# Side-chain swaps in a minibinder against a Sporosarcina competence protein

The target was a competence protein from Sporosarcina, or possibly one domain of it.

Target sequence: MKRKSKKGRRVLHTKEEYIITTETSVIFPYFNSCGMLLSMILEGDQIKIVNSTPTEIIDFNLRRGGSSLKGAVDGANEILGSGSLSPVAISKKHGIYMTPTCSSKLPECTWMAIGHVKQYVENEEKQVTVILNNGSRVDLPISFYRFDTRYLRACKLQYGIETNTDQVMKVREKYTQSYVIKKNGKGLNYSEE

Starting binder: GEEERLVAARKKQERENDAIWDKLRKRMQEVKAAPDAGSPAAQAEYQRLEASQARYSALNDDLLAQIARFPDLYNQYIVGGLLN

Here is the predicted structure of the unmutated complex.
Amino acid sequence: MKRKSKKGRRVLHTKEEYIITTETSVIFPYFNSCGMLLSMILEGDQIKIVNSTPTEIIDFNLRRGGSSLKGAVDGANEILGSGSLSPVAISKKHGIYMTPTCSSKLPECTWMAIGHVKQYVENEEKQVTVILNNGSRVDLPISFYRFDTRYLRACKLQYGIETNTDQVMKVREKYTQSYVIKKNGKGLNYSEE
Amino acid sequence: GEEERLVAARKKQERENDAIWDKLRKRMQEVKAAPDAGSPAAQAEYQRLEASQARYSALNDDLLAQIARFPDLYNQYIVGGLLN
Repeated sequence: MKRKSKKGRRVLHTKEEYIITTETSVIFPYFNSCGMLLSMILEGDQIKIVNSTPTEIIDFNLRRGGSSLKGAVDGANEILGSGSLSPVAISKKHGIYMTPTCSSKLPECTWMAIGHVKQYVENEEKQVTVILNNGSRVDLPISFYRFDTRYLRACKLQYGIETNTDQVMKVREKYTQSYVIKKNGKGLNYSEE
Repeated sequence: GEEERLVAARKKQERENDAIWDKLRKRMQEVKAAPDAGSPAAQAEYQRLEASQARYSALNDDLLAQIARFPDLYNQYIVGGLLN
């Protein structure tokens, strides 16, 4: 049985691979004219349409880093404790942390990179307007208080991960200080004579 | 029209959820700060409050999913400000 009439065209159904960078500020769900769910991405001053859903992009980038969306949520919950609507660390090395505006189980979820958030305010629609570091303004279909909670949880995740890194560095400094003793100092290192 | 009613219902639900969510959040903080926070009764109350927050989040997500069944309405609701 052959379906040449449905497959004779050059239609590509392959999902696009989008790499989240430090310039990626928002990943919006977006439907094309055929009703397919894609993503509209703010990257620096550019808007890009990507043939993958926001959740697929998040999961793909996490898998590139050796994790998955499920794994990243589990890890975030370990740091944050119990709670719903977990943020994720996309790249700990580059400081990329993203928070969803609704259940991450929904493919139509918007994802916001917290590193791009300069300020956010309640607008006349009683929803949130986010002001990005580059001056752009983004209206999100979420209340101010719910966005504030999700943003702060993502900041807490970032702080928790980066504090663990700082503690490792402090341990190194402690060992270094133990081997560098001032001969003439007044500290705990008394002069013998 | 129907489009306006769906968006208005989502915004109304979001406002209602926000008020209830904030009350639940404050109550959860009170339960954690109380002298008996470690008691079984306090832990059960905290879990009930968390479950309530989850239910209101799910109602909001359901309304968003209903809007998503209308692609043009969804695009306008989500990215309308960026498209124009």

All structures and binding changes here were computed predictions, and none was measured in the lab.

## 1. p.Trp21Gln

Variant p.Trp21Gln gave a predicted affinity loss. Trp21, in the binder's first helix, had only grazed target Thr149. With the smaller, polar glutamine, the binder could not be placed reliably, so the ring may have mattered more than that light contact suggested. The starting design remained the template, meaning the best design so far.

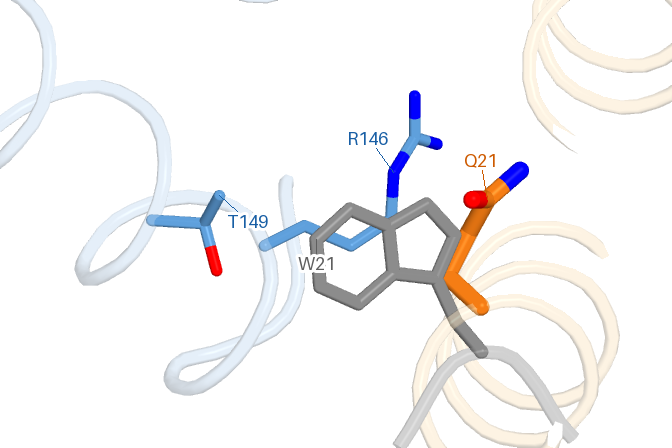
Binder p.Trp21Gln, laid onto the earlier pose near target Arg146 and Thr149, with the old side chain gray, the new one orange and target residues blue. These views use one predicted model apiece and draw its polar contacts as dashes; the text follows the consensus of the predictions, so the two can differ.

## 2. p.Asn75Asp

Our model estimated that p.Asn75Asp diminished binding. In the binder's third helix, Asn75 had rested against target Tyr30 and Phe31 and hydrogen-bonded to the Phe31 backbone. The variant had no dependable pose and was dropped. Aspartate keeps the shape but trades a hydrogen-bond donor for a negative charge, probably a poor fit against these rings.

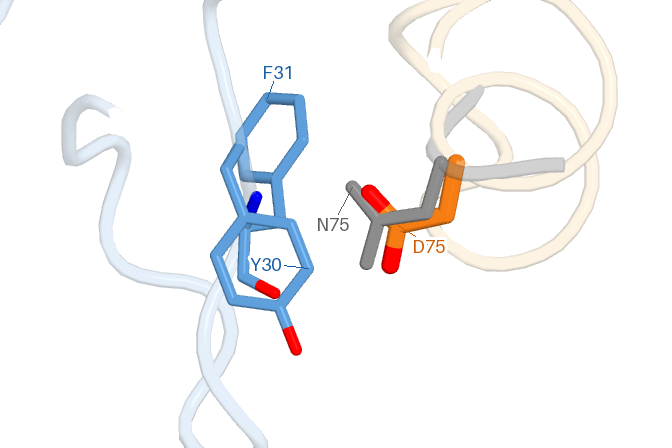
Binder p.Asn75Asp, laid onto the earlier pose beside target Tyr30 and Phe31.

## 3. p.Lys11Arg

It seemed that p.Lys11Arg left predicted affinity much higher. Lys11, in the binder's first helix, had formed a salt bridge with target Glu125, whereas arginine only brushed target Gln127. Binder Asp18 gained a salt bridge to target Arg146, while binder Arg10 and Glu14 lost contacts along target Pro141 to Ser143. The new charge pair may have helped, but the contacts did not explain so large a gain. This variant became the template.

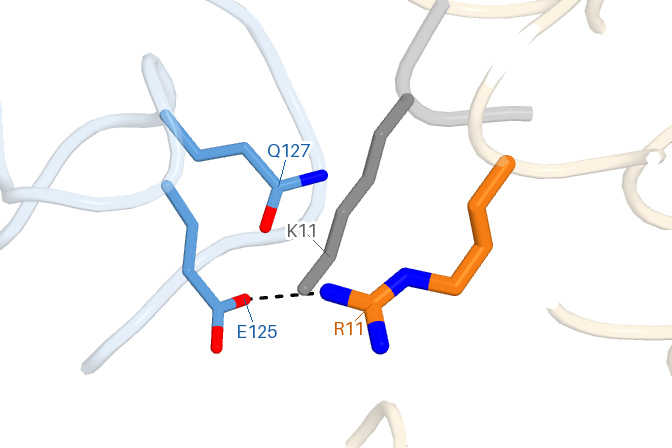
Binder p.Lys11Arg with target Glu125 and Gln127.

## 4. p.Trp21His

The prediction for p.Trp21His was a large affinity loss. In the current template, binder Trp21 lay against target Arg146, and histidine left the binding pose uncertain. A broad indole ring can cover an arginine side chain, and neither histidine nor glutamine offers as much surface, which could explain both results. Trp21 stayed.

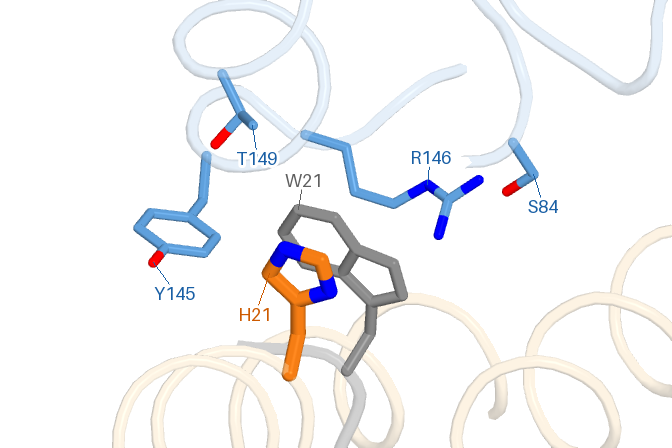
Binder p.Trp21His near target Tyr145, Arg146 and Thr149.

## 5. p.Ser57Gln

By the model's estimate, p.Ser57Gln sharply diminished binding. Ser57, in the binder's second helix, had hydrogen-bonded to target Arg146. Glutamine kept that bond and also reached target Arg150 and Leu85. However, binder Asp18 lost its salt bridge to Arg146, despite picking up other contacts nearby. The larger side chain may have disturbed this polar network, and the swap was discarded.

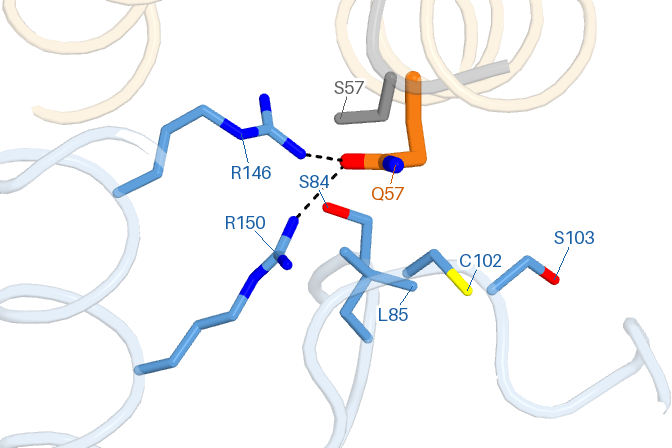
Binder p.Ser57Gln with target Leu85, Arg146 and Arg150.

## 6. p.Gly81Pro

With p.Gly81Pro, predicted affinity came out higher. Gly81, near the end of the binder's third helix, had made no lasting contact with the target. Proline sat against target Asp139, and neighbouring binder Leu82 reached target Ile47. Proline restricts the backbone far more than glycine does, so it may have steadied the hydrophobic tail in a useful position. The swap joined Arg11 in the template.

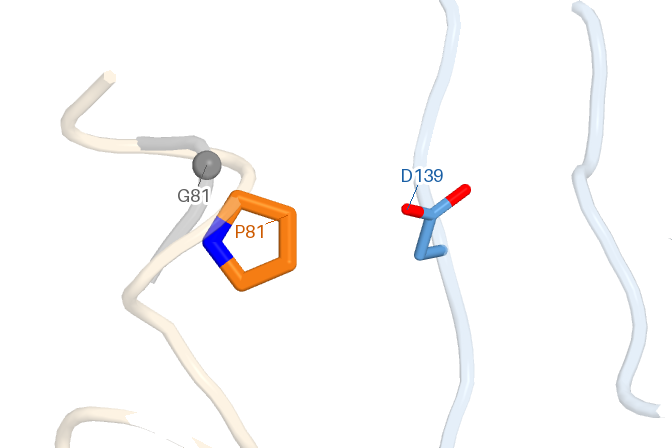
Binder p.Gly81Pro beside target Asp139.

## 7. p.Asp61Ile

Variant p.Asp61Ile brought a steep predicted affinity loss. Asp61, in the binder's second helix, had hydrogen-bonded to the backbone of target Ser103 and pressed against Ser103 and Leu106 in that loop. With isoleucine, no trustworthy pose emerged. A hydrocarbon side chain cannot replace that bond, which likely mattered more than any extra hydrophobic surface. The template kept Asp61.

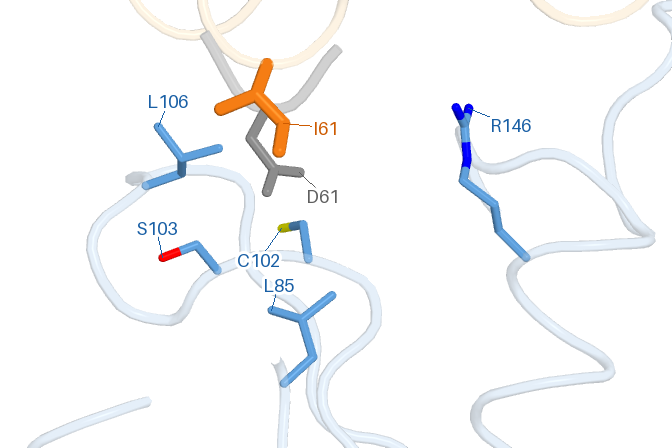
Binder p.Asp61Ile near target Cys102, Ser103 and Leu106.

## 8. p.Arg25Asn

Our model estimated that p.Arg25Asn weakened binding. Arg25, in the binder's first helix, had lain against target Tyr145, but the shorter asparagine only skimmed target Thr149. Binder Asp18 and Asp22 gained hydrogen bonds to target Ser143, while binder Leu82 lost its packing against target Met40 and Ile47. The new bonds apparently did not make up for the lost packing, so Arg25 stayed.

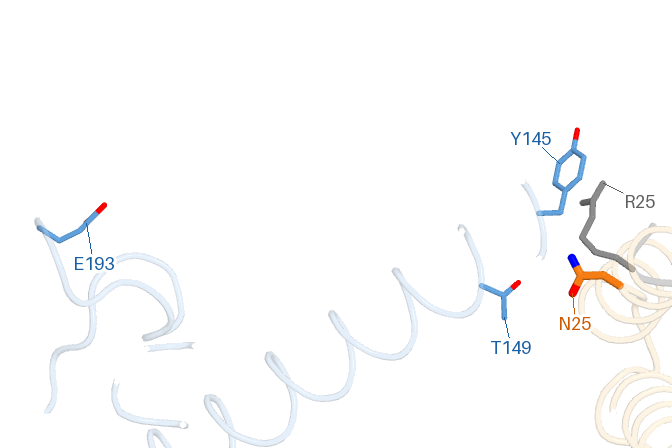
Binder p.Arg25Asn with target Tyr145 and Thr149.

## 9. p.Arg25Met

It appeared that p.Arg25Met also left predicted affinity lower. Like asparagine, methionine gave up target Tyr145 for a faint touch on target Thr149, with the same gains and losses elsewhere. A long, flexible chain was therefore not enough. Arginine's flat, positively charged tip may be what suited the tyrosine ring, and the template was unchanged.

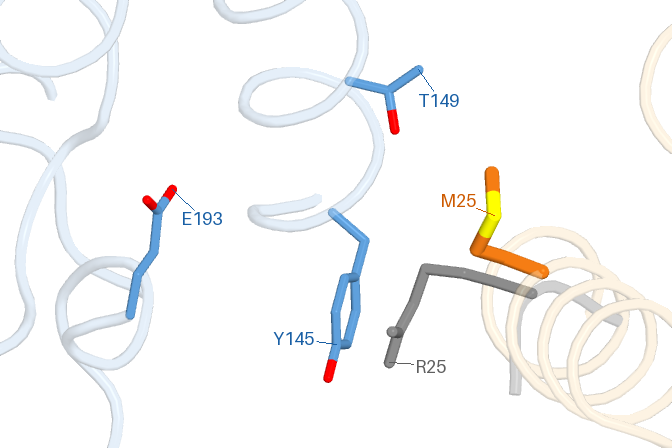
Binder p.Arg25Met with target Tyr145 and Thr149.

## 10. p.Asp61Trp

For p.Asp61Trp, the predicted result was a large drop in affinity. The binder's aspartate had bonded to the target Ser103 backbone and touched target Leu106, whereas the tryptophan variant could not be positioned with confidence. Tryptophan probably could not reproduce that short polar contact and may also have crowded the loop. It was set aside.

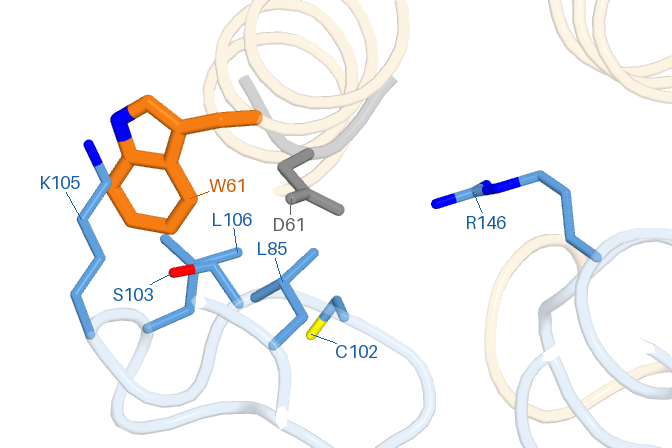
Binder p.Asp61Trp, laid onto the earlier pose near target Ser103, Lys105 and Leu106.

## 11. p.Tyr74Trp

The model estimated that p.Tyr74Trp greatly reduced binding. Tyr74, in the binder's third helix, had nestled against target Pro29, Phe31 and Glu108 and hydrogen-bonded to the Glu108 backbone. Tryptophan kept the packing but bonded to the Pro29 backbone instead, and binder Pro71 reached target Gly35.

Meanwhile, binder Tyr77 lost target Gln127 and Pro141, and binder Arg11 lost a salt bridge that it made to target Glu125 in this template. The bigger ring may have nudged the helix out of place. The swap was not kept.

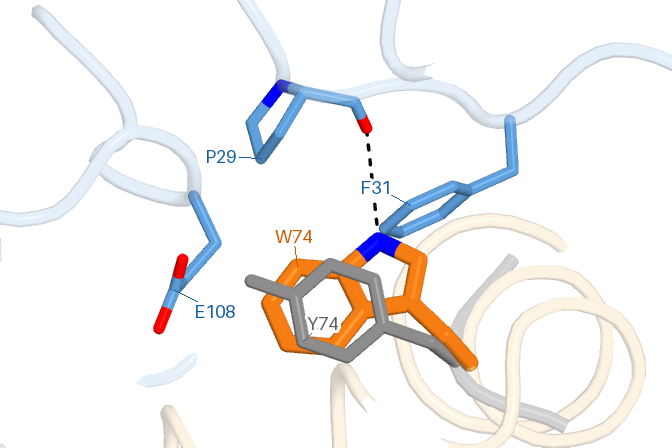
Binder p.Tyr74Trp among target Pro29, Phe31 and Glu108.

## 12. p.Tyr74Phe

It seemed that p.Tyr74Phe left predicted affinity higher. Removing the hydroxyl cost the bond to the target Glu108 backbone, but the ring still fitted against target Pro29, Phe31 and Glu108. Binder Leu64 switched from target Cys102 to Glu108. A partly buried hydroxyl must give up water, and its bond may not have repaid that cost. Phe74 joined Arg11 and Pro81 in the template.

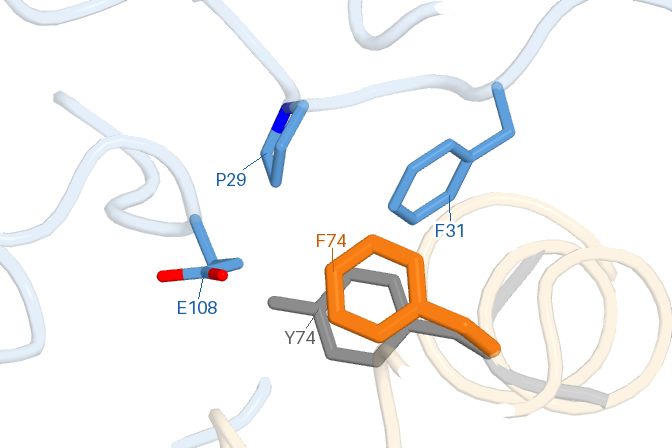
Binder p.Tyr74Phe among target Pro29, Phe31 and Glu108.

## 13. p.Asn75Ile

Variant p.Asn75Ile gave a large predicted affinity loss. Binder Asn75 had combined packing against target Tyr30 and Phe31 with a bond to the Phe31 backbone, and isoleucine left no reliable pose. Neither a nonpolar residue nor the similarly shaped aspartate had replaced it, which suggested that the amide itself mattered. Asn75 stayed.

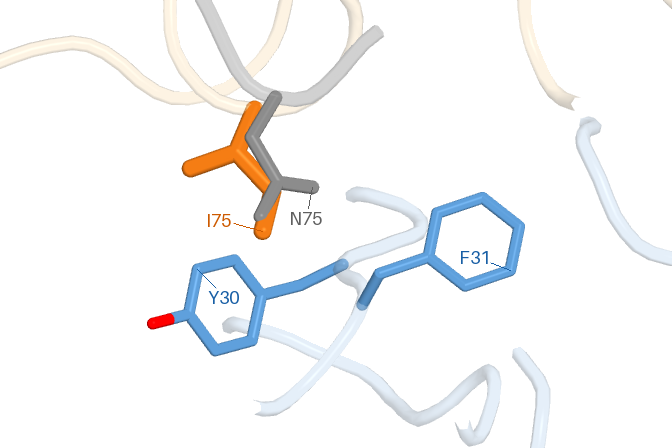
Binder p.Asn75Ile, laid onto the earlier pose beside target Tyr30 and Phe31.

## 14. p.Asp61Tyr

Our model estimated that p.Asp61Tyr severely diminished binding. Tyrosine still touched target Leu106 but lost both the packing and the backbone bond at target Ser103. Binder Leu64 also came away from target Glu108, and binder Leu82 from target Ile47. As with isoleucine and tryptophan, a bulkier, less polar residue seemed unable to do aspartate's job at this loop, and it was dropped.

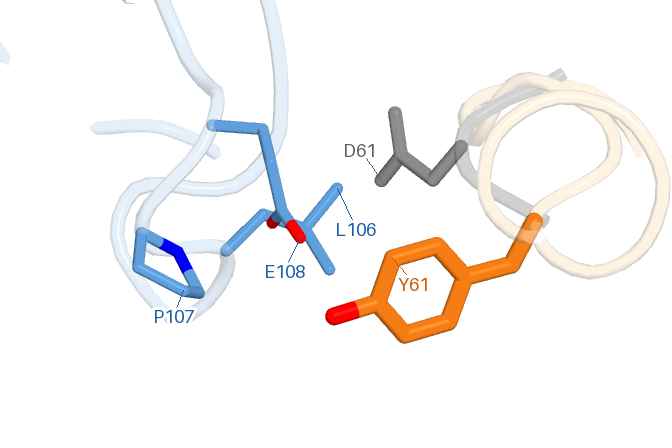
Binder p.Asp61Tyr near target Leu106, Pro107 and Glu108, with the old binder laid onto the new pose.

## 15. p.Phe74Val

With p.Phe74Val, predicted affinity ended up far lower. Binder Phe74 had spanned target Pro29, Phe31 and Glu108, but valine reached only Phe31. Binder Leu64 regained target Cys102, while binder Ala68, Tyr77 and Ile78 lost contacts with target Phe31, Gln127 and Pro141, respectively. Valine probably underfilled a site that tryptophan had overfilled, so the template kept Phe74.

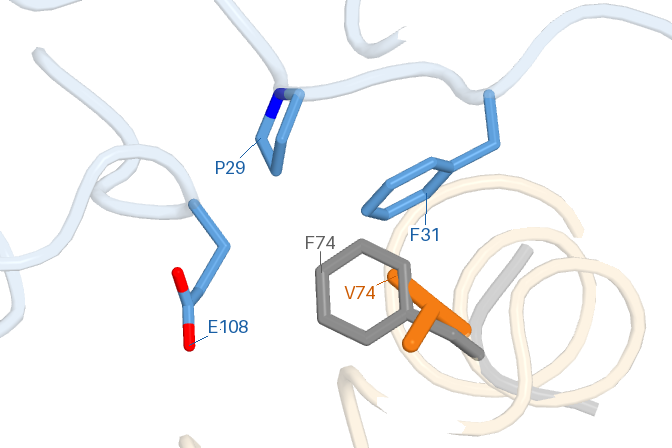
Binder p.Phe74Val among target Pro29, Phe31 and Glu108.

## 16. p.Lys32Tyr

The prediction for p.Lys32Tyr was a heavy affinity loss. Neither lysine nor tyrosine at this position in the binder's first helix held a consistent contact with the target, yet the binding pose moved. The contacts did not explain the result, and the swap was discarded.

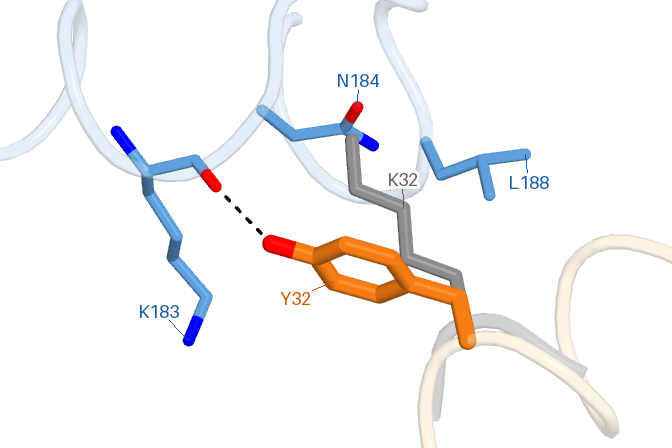
Binder p.Lys32Tyr with target Lys183, Asn184 and Leu188, with the old binder laid onto the new pose.

## 17. p.Ser57Thr

By the model's estimate, p.Ser57Thr reduced binding. In this template, binder Ser57 only grazed target Arg146, whereas threonine leaned on target Leu85. Binder Asp18 gained a bond to the target Ser143 backbone, but binder Leu82 lost target Ile47. Both glutamine and threonine had reached Leu85 and fared worse, hinting that extra bulk was unwelcome here. Ser57 stayed.

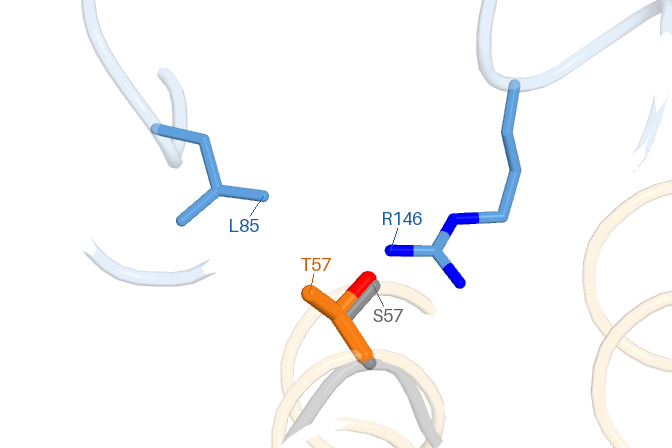
Binder p.Ser57Thr with target Leu85 and Arg146.

## 18. p.Ala68Gly

It seemed that p.Ala68Gly left predicted affinity about where it was. Ala68, in the binder's second helix, had sat against target Phe31 and Glu108, while glycine kept only a light touch on Phe31. The methyl group apparently contributed little. With no clear gain, the template kept alanine.

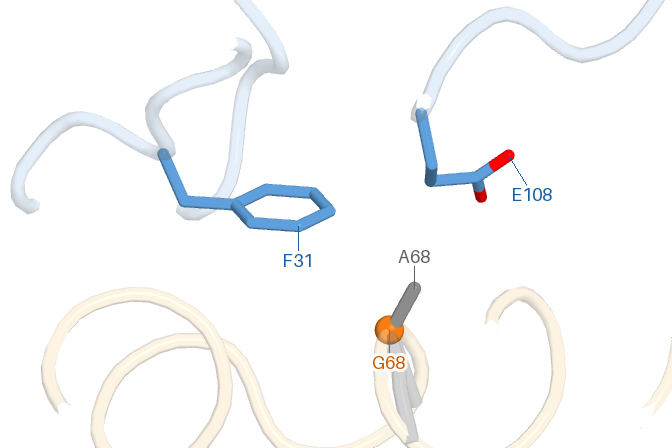
Binder p.Ala68Gly beside target Phe31 and Glu108.

## The final design and what the predictions favored

The best design carried p.Lys11Arg, p.Gly81Pro and p.Tyr74Phe. It was predicted to bind far better than the starting design, with a confidently modelled interface.

Final binder: GEEERLVAARRKQERENDAIWDKLRKRMQEVKAAPDAGSPAAQAEYQRLEASQARYSALNDDLLAQIARFPDLFNQYIVGPLLN

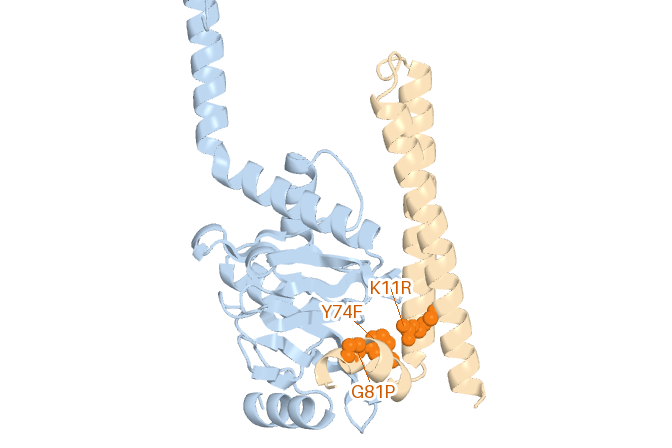
The whole final complex, with the target pale blue, the binder pale orange and the side chains that differ from the start as orange spheres.

The predictions favored nonpolar packing between the binder's third helix and the target's strands. Binder position 74 did best with phenylalanine against target Pro29, Phe31 and Glu108, and position 81 preferred proline to glycine. Binder Ile78, Val79, Leu82 and Leu83 covered the patch formed by target Phe28, Tyr30, Met40 and Ile47, although none of them was varied.

Small polar side chains were favored where the binder met the target's backbone: Asp61 at target Ser103 and Asn75 at target Phe31. Around target Tyr145 and Arg146, the predictions favored the broad ring of binder Trp21, the charged tip of Arg25 and the small Ser57, with binder Asp18 supplying a salt bridge. Arginine was strongly preferred to lysine at binder position 11, though it made no firm contact in the final model.

The changes to avoid were bulky or hydrophobic residues at binder position 61, loss of the amide at 75, tryptophan or valine at 74, smaller side chains at 21 and 25, larger ones at 57 and, for unclear reasons, tyrosine at 32.